The target is the DCD domain of the DCD domain-containing protein NRP-A from Glycine max.

Target sequence: ETIGGYIFVCNNDTMAENLQRQLFGLPPRYRDSVRTITPGLPIFLYNYSTHQLHGIFEAASFGGSNIDPTAWEDKKCPGESRFPAQVQVITRKVCEPLEEDSFRPILHHYDGPKFRLELSVPEALSLLDIFAN

Starting binder sequence: SRRRRQQRLLRRLRRLIRRAERSGRQRDIDEAQDYHNDLYMEMEDDNPEYNALWRELQAVKRAAAAQ

This is the structural model for those sequences.
């Protein structure tokens, strides 16, 4: 199955680190879906403190496990990342962040605040359109 | 223990939302929303209790805005 894009998540405490490292990470339960990421895939970053979607990034690597095991390292378990489902990224275009009302209708929601992070091709194209105006 | 931890966190969230509902104060609503955000990565995407509490919190926000 071909995915069209992927959304990674952060909060106000971790956003700068995601951007400085050029590495996005998710908890272990996302390992299998993150492994489907291939270089060039559109990537977005959702900050759940601000409820804003940031973009446009793209995958600079295949998605994988523990690409940098020291990123978000658990102090009690050295060598183990708290967010091991990872992808390296580059910025494709620096855009104004999107507010939730503008992107929420495009995404698949779980009857709450969360939405599916793996994007279909139409969903990814719609987000790219919004970012581009 | 993960399940027990999640249940403990959700009980606290529920208490904060009920407080916000009773008071209608923006300060209490903000505290509940901040705690809900703190739990974002602790909960599965389709966690029914977490999602239901989010919907209750949105209803509290709507009720306060109607004042």
């Amino acid at each position: 199955e071909t995915i069209g894009g992927y959304i990674f998540v952060c909060n106000n405490d971790t956003m700068a680190e995601n951007l400085q490292r050029q590495l996005f990470g998710l908890p272990p339960r996302y390992r299998d879906s993150v492994r489907t990421i291939t270089p060039g895939l559109p990537i977005f970053l959702y900050n759940y403190s601000t409820h804003q979607l940031h973009g446009i990034f793209e995958a600079a690597s295949f998605g994988g496990s523990n690409i940098d095991p020291t990123a978000w390292e658990d102090k009690k378990c050295p060598g183990e990342s708290r967010f091991p489902a990872q992808v390296q990224v580059i910025t494709r275009k620096v855009c104004e962040p999107l507010e939730e009302d503008s992107f929420r209708p495009i995404l698949h929601h779980y009857d709450g605040p969360k939405f599916r992070l793996e994007l279909s091709v139409p969903e990814a194209l719609s987000l790219l359109d919004i970012f581009a105006n | 223990s993960r399940r027990r931890r999640q249940q403990r966190l959700l009980r606290r969230l529920r208490r904060l939302i009920r407080r916000a509902e009773r008071s209608g104060r923006q300060r209490d609503i903000d505290e509940a929303q901040d705690y809900h955000n703190d739990l974002y990565m602790e909960m599965e995407d389709d966690n029914p209790e977490y999602n239901a509490l989010w919907r209750e919190l949105q209803a509290v926000k709507r009720a306060a805005a109607a004042q």

Every structure here is predicted, and every binding outcome is inferred from those structures rather than measured.

## Design 1: N51K

Binder N51, in helix 3, hydrogen-bonds to the backbone of target Y110 and rests against D111 and G112. What happens when it becomes lysine?

Predicted binding is essentially unchanged, so the starting binder remains the parent, the best design so far. K51 keeps the hydrogen bond and the G112 contact while trading target D111 for P113, apparently an even exchange.

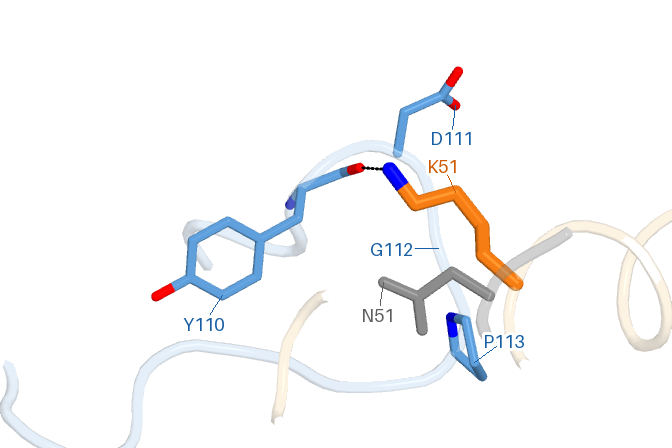
N51K beside target Y110, D111, G112 and P113, with the old side chain gray, the new one orange and target residues blue. The close-ups each come from a single predicted structure, whose polar contacts are dashed; a bond that most other predictions lack is treated as absent in the text.

## Design 2: N37D+L39I

In binder helix 2, N37 hydrogen-bonds to target H51, while L39 has no lasting target contact. How do aspartate and isoleucine compare?

The modelled interface improves, and this design becomes the parent. D37 keeps the bond to H51 and also touches target Y48. A carboxylate may be a better partner for histidine, but neither replacement is tested alone.

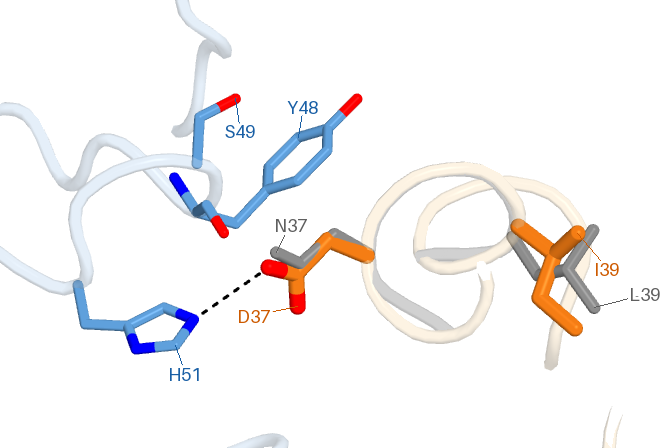
N37D+L39I, shown with target Y48, S49 and H51.

## Design 3: Y40Q+D45Y

Binder Y40, in helix 2, lies against target Y48 and K114 and shares a backbone hydrogen bond with K114. Binder D45, in the following loop, hydrogen-bonds to target Y30, touches Y110 and forms a salt bridge with K114. What follows from Y40Q+D45Y?

This is a far poorer predicted binder, and the parent stays. It cannot be placed reliably on the target, so its contacts are unknown. Losing the ring, losing the charge or adding bulk to the loop could each contribute.

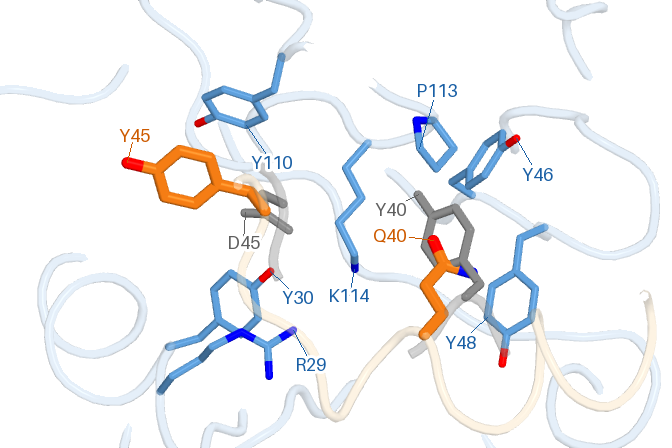
Y40Q+D45Y, with target residues including Y30, Y48, Y110 and K114.

## Design 4: M41Q

Binder M41, in helix 2, sits against target V9, P27 and Y48. How does polar glutamine fare on this largely nonpolar patch?

Predicted binding is slightly improved, and M41Q is carried forward. Q41 touches P27 and Y48 but not V9, and binder D45 loses its salt bridge with target K114. These losses do not explain the small gain.

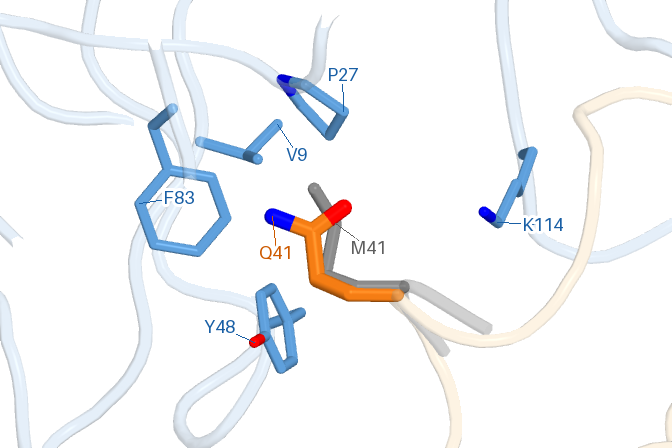
M41Q near target V9, P27, Y48, F83 and K114.

## Design 5: R2K+I17V

In binder helix 1, R2 lies near the similarly positive target R29, and I17 makes no regular target contact. What do two conservative replacements do here?

The modelled interface deteriorates slightly, and neither is kept. Neither new residue holds a target contact. Binder D45 regains its bridge to target K114, but binder D37 and D46 lose target Y48 and Y110, respectively, and binder R5 nears the like charge of target K76. The effect is probably indirect.

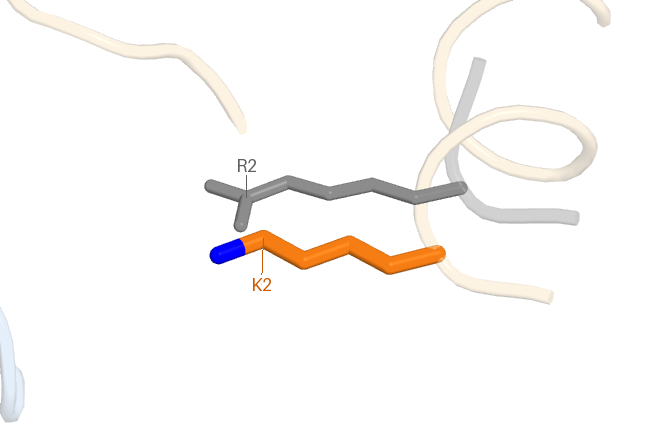
R2K, with no target residue near enough to be drawn.

## Design 6: M43L

Binder loop residue M43 meets target K114 through a backbone hydrogen bond. Does changing its side chain to leucine matter?

Predicted binding is reduced, so methionine stays. L43 keeps that bond and adds another to target R29, so the contacts leave the decline unexplained. Perhaps a branched side chain suits this loop less well.

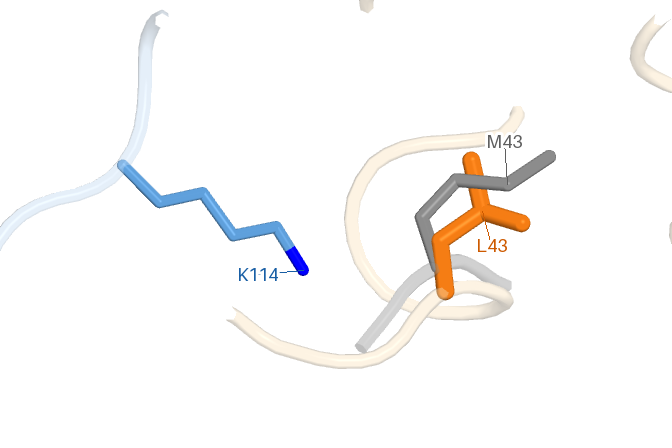
M43L beside target K114.

## Design 7: Y40F+R55Y

Binder Y40 contacts target Y48 and K114. Binder R55, in helix 3, holds target D111 by a salt bridge and a hydrogen bond to its backbone. What is the effect of Y40F+R55Y?

The modelled interface deteriorates sharply, and the pair is dropped. F40 retains the tyrosine's contacts. Y55 hydrogen-bonds to D111 and touches target G112, but cannot form a salt bridge. The missing charge may be responsible, though the missing hydroxyl at position 40 cannot be ruled out.

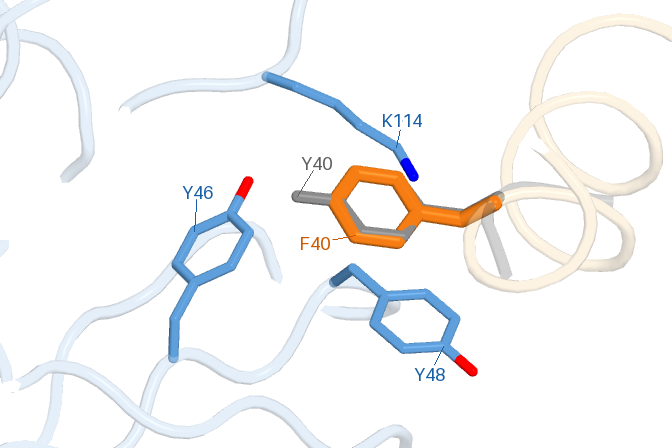
Y40F with target Y46, Y48 and K114.

## Design 8: D37M+Y40D

Binder D37 hydrogen-bonds to target H51 and touches Y48, while binder Y40 lies along target Y48 and K114. What if they become methionine and aspartate?

The result is a much poorer predicted binder, and the parent stands. D40 gains a salt bridge with K114 but loses the ring's packing, and M37 only grazes target Y48 and S49. Binder Q33 and H36 also lose target H51 and P113, respectively. The new charge pair seems unable to offset these losses.

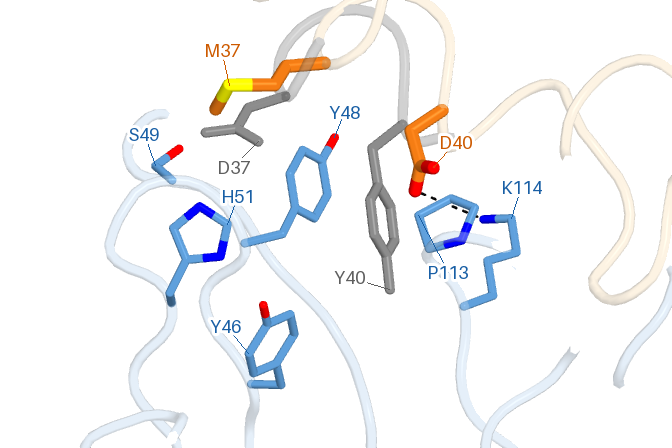
D37M+Y40D, with target residues including Y48, S49, H51 and K114.

## Design 9: Q33T+Q41W

In binder helix 2, Q33 rests on target H51, and Q41 on target P27 and Y48. What comes of a shorter threonine at 33 and a bulky tryptophan at 41?

Predicted binding stays about level, and the parent is retained. W41 spreads over target V9, L26, P27, Y30, Y48 and F83, while T33 scarcely reaches H51. The effects may cancel, or filling this patch may be worth little.

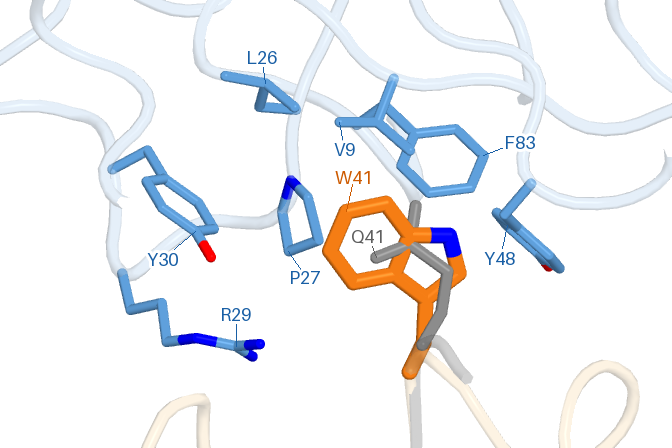
Q41W among target V9, L26, P27, R29, Y30, Y48 and F83.

## Design 10: N51R

Binder N51 still bonds to the backbone of target Y110 and touches D111 and G112. How does arginine do in its place?

Predicted binding is greatly reduced, so asparagine remains. R51 preserves those contacts, but binder Q33 loses target H51, binder D37 loses target Y48, and binder D45 loses a salt bridge with target R29, although other contacts appear. Since lysine is tolerated in an earlier parent, charge alone is an unlikely cause; the larger guanidinium group may shift the binder.

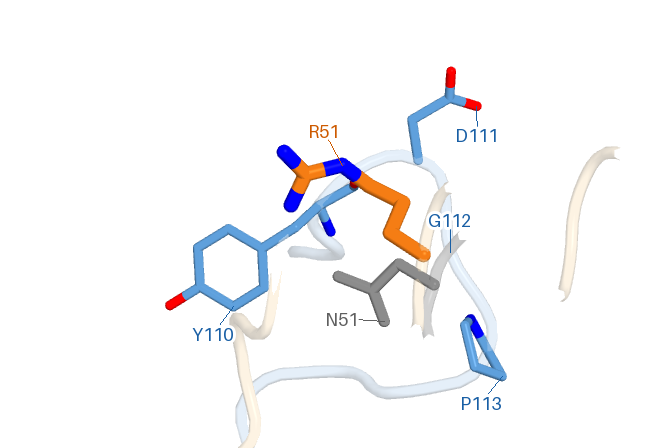
N51R beside target Y110, D111, G112 and P113.

## Design 11: H36L+V60A

Binder H36, in helix 2, leans on target P113, while binder V60, in helix 3, has no persistent target contact. What do leucine and alanine bring?

This is a better predicted binder and becomes the parent. L36 still meets P113, and binder D45 recovers its salt bridge with target K114, though binder D37 and D46 lose some packing. Leucine plausibly suits the nonpolar proline ring, but its contribution cannot be separated from that of V60A.

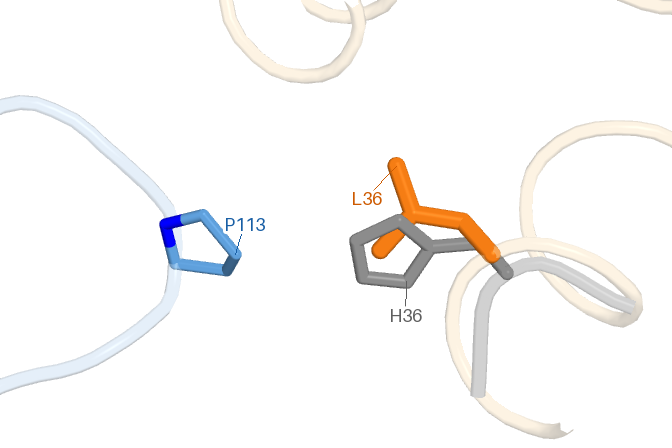
H36L next to target P113.

## Design 12: R55H

Binder R55 touches target D111, bonds to its backbone and pairs with its charge. What happens with histidine?

The modelled interface is about as good as before, and the parent keeps arginine. H55 lacks the salt bridge but hydrogen-bonds to both the backbone and side chain of D111. The bridge therefore seems dispensable, which weakens lost charge as the sole explanation for Y40F+R55Y.

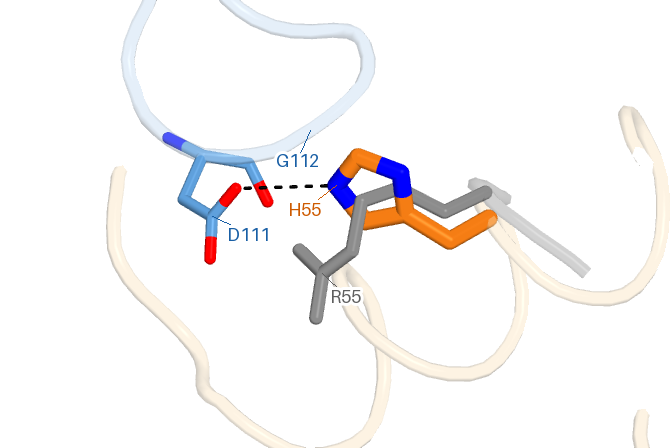
R55H with target D111 and G112.

## Design 13: D37N+Q41M

Binder D37 now touches and hydrogen-bonds to target H51, and binder Q41 contacts only target Y48. What does restoring both starting residues do?

Predicted binding is slightly reduced, and the parent holds. N37 keeps the H51 bond and adds bonds to the backbone of target Y48 and S49, while M41 regains target V9 and P27. These extra contacts do not explain the decline, though its direction agrees with designs 2 and 4.

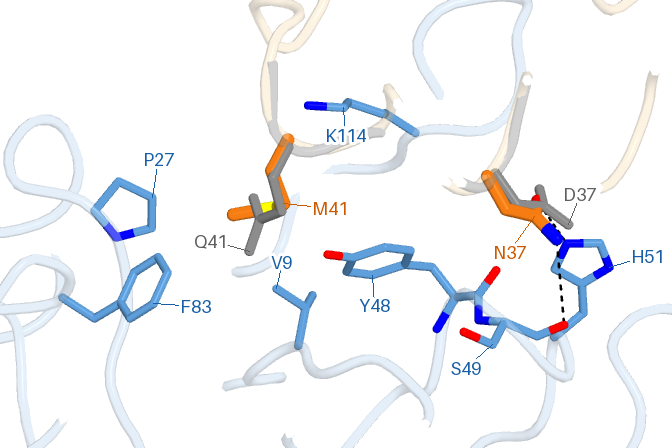
D37N+Q41M, with target residues including V9, P27, Y48, S49 and H51.

## Design 14: L9Q+Q41E

Binder L9, in helix 1, has no sustained target contact, and binder Q41 touches target Y48. How does the design respond to glutamine at 9 and glutamate at 41?

Predicted binding is about the same, and neither replacement is adopted. Q9 stays off the interface and E41 still touches Y48, suggesting that position 41 tolerates a negative charge.

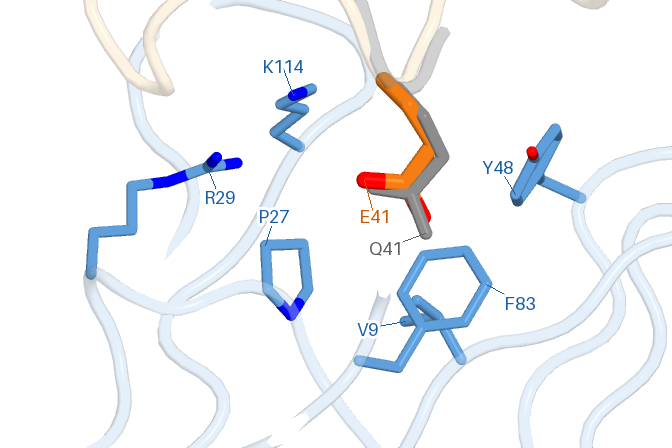
Q41E near target V9, P27, R29, Y48, F83 and K114.

## Design 15: W54T

Binder W54, in helix 3, lies across target R104, G112 and P113. What happens when it becomes threonine?

The modelled interface deteriorates greatly, and tryptophan is kept. T54 reaches only P113, and binder Q33 and D37 both lose target H51. The broad indole probably provides packing that also helps keep helix 2 seated.

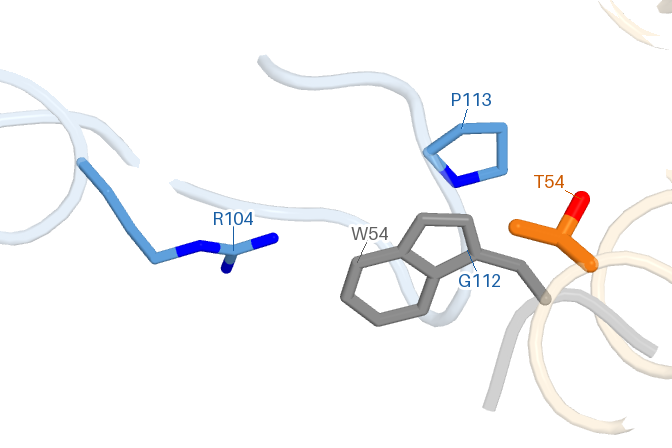
W54T beside target R104, G112 and P113.

## What the target wants

The best design overall is design 11, a far better predicted binder than the start, carrying H36L+D37 in place of the starting H36 and N37, together with L39I+M41Q+V60A.

Final binder sequence: SRRRRQQRLLRRLRRLIRRAERSGRQRDIDEAQDYLDDIYQEMEDDNPEYNALWRELQAAKRAAAAQ

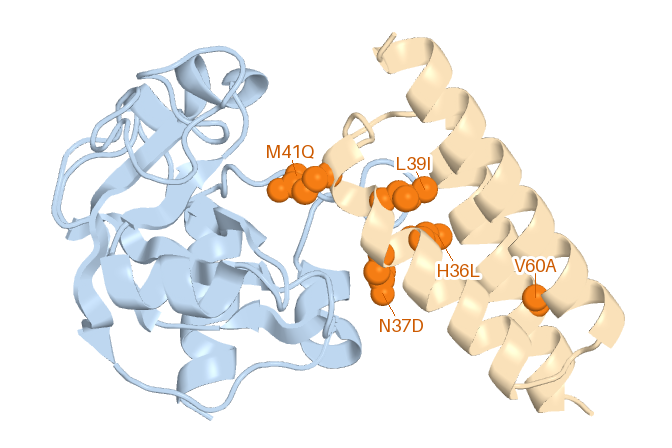
The final complex, with the target pale blue, the binder pale orange and side chains that differ from the start as orange spheres.

The predictions favor a binder that grips the target loop from Y110 to K114 with two aromatic residues: tryptophan at 54, over target R104, G112 and P113, and tyrosine at 40, against target Y46, Y48 and K114. Every design lacking Y40 fares far worse, though each carries a second replacement.

Around these, the favored binder has leucine at 36 on target P113, aspartate at 37 bonded to target H51, and aspartate at 45 engaging target R29, Y30 and K114, all on evidence from paired replacements. Binder position 55 can hydrogen-bond to target D111 with either arginine or histidine. Position 41 is permissive, with glutamine slightly ahead of methionine.

The predictions disfavor shrinking binder W54 to threonine, placing arginine at 51 or using leucine at 43, and they do not reliably reward simply adding contacts.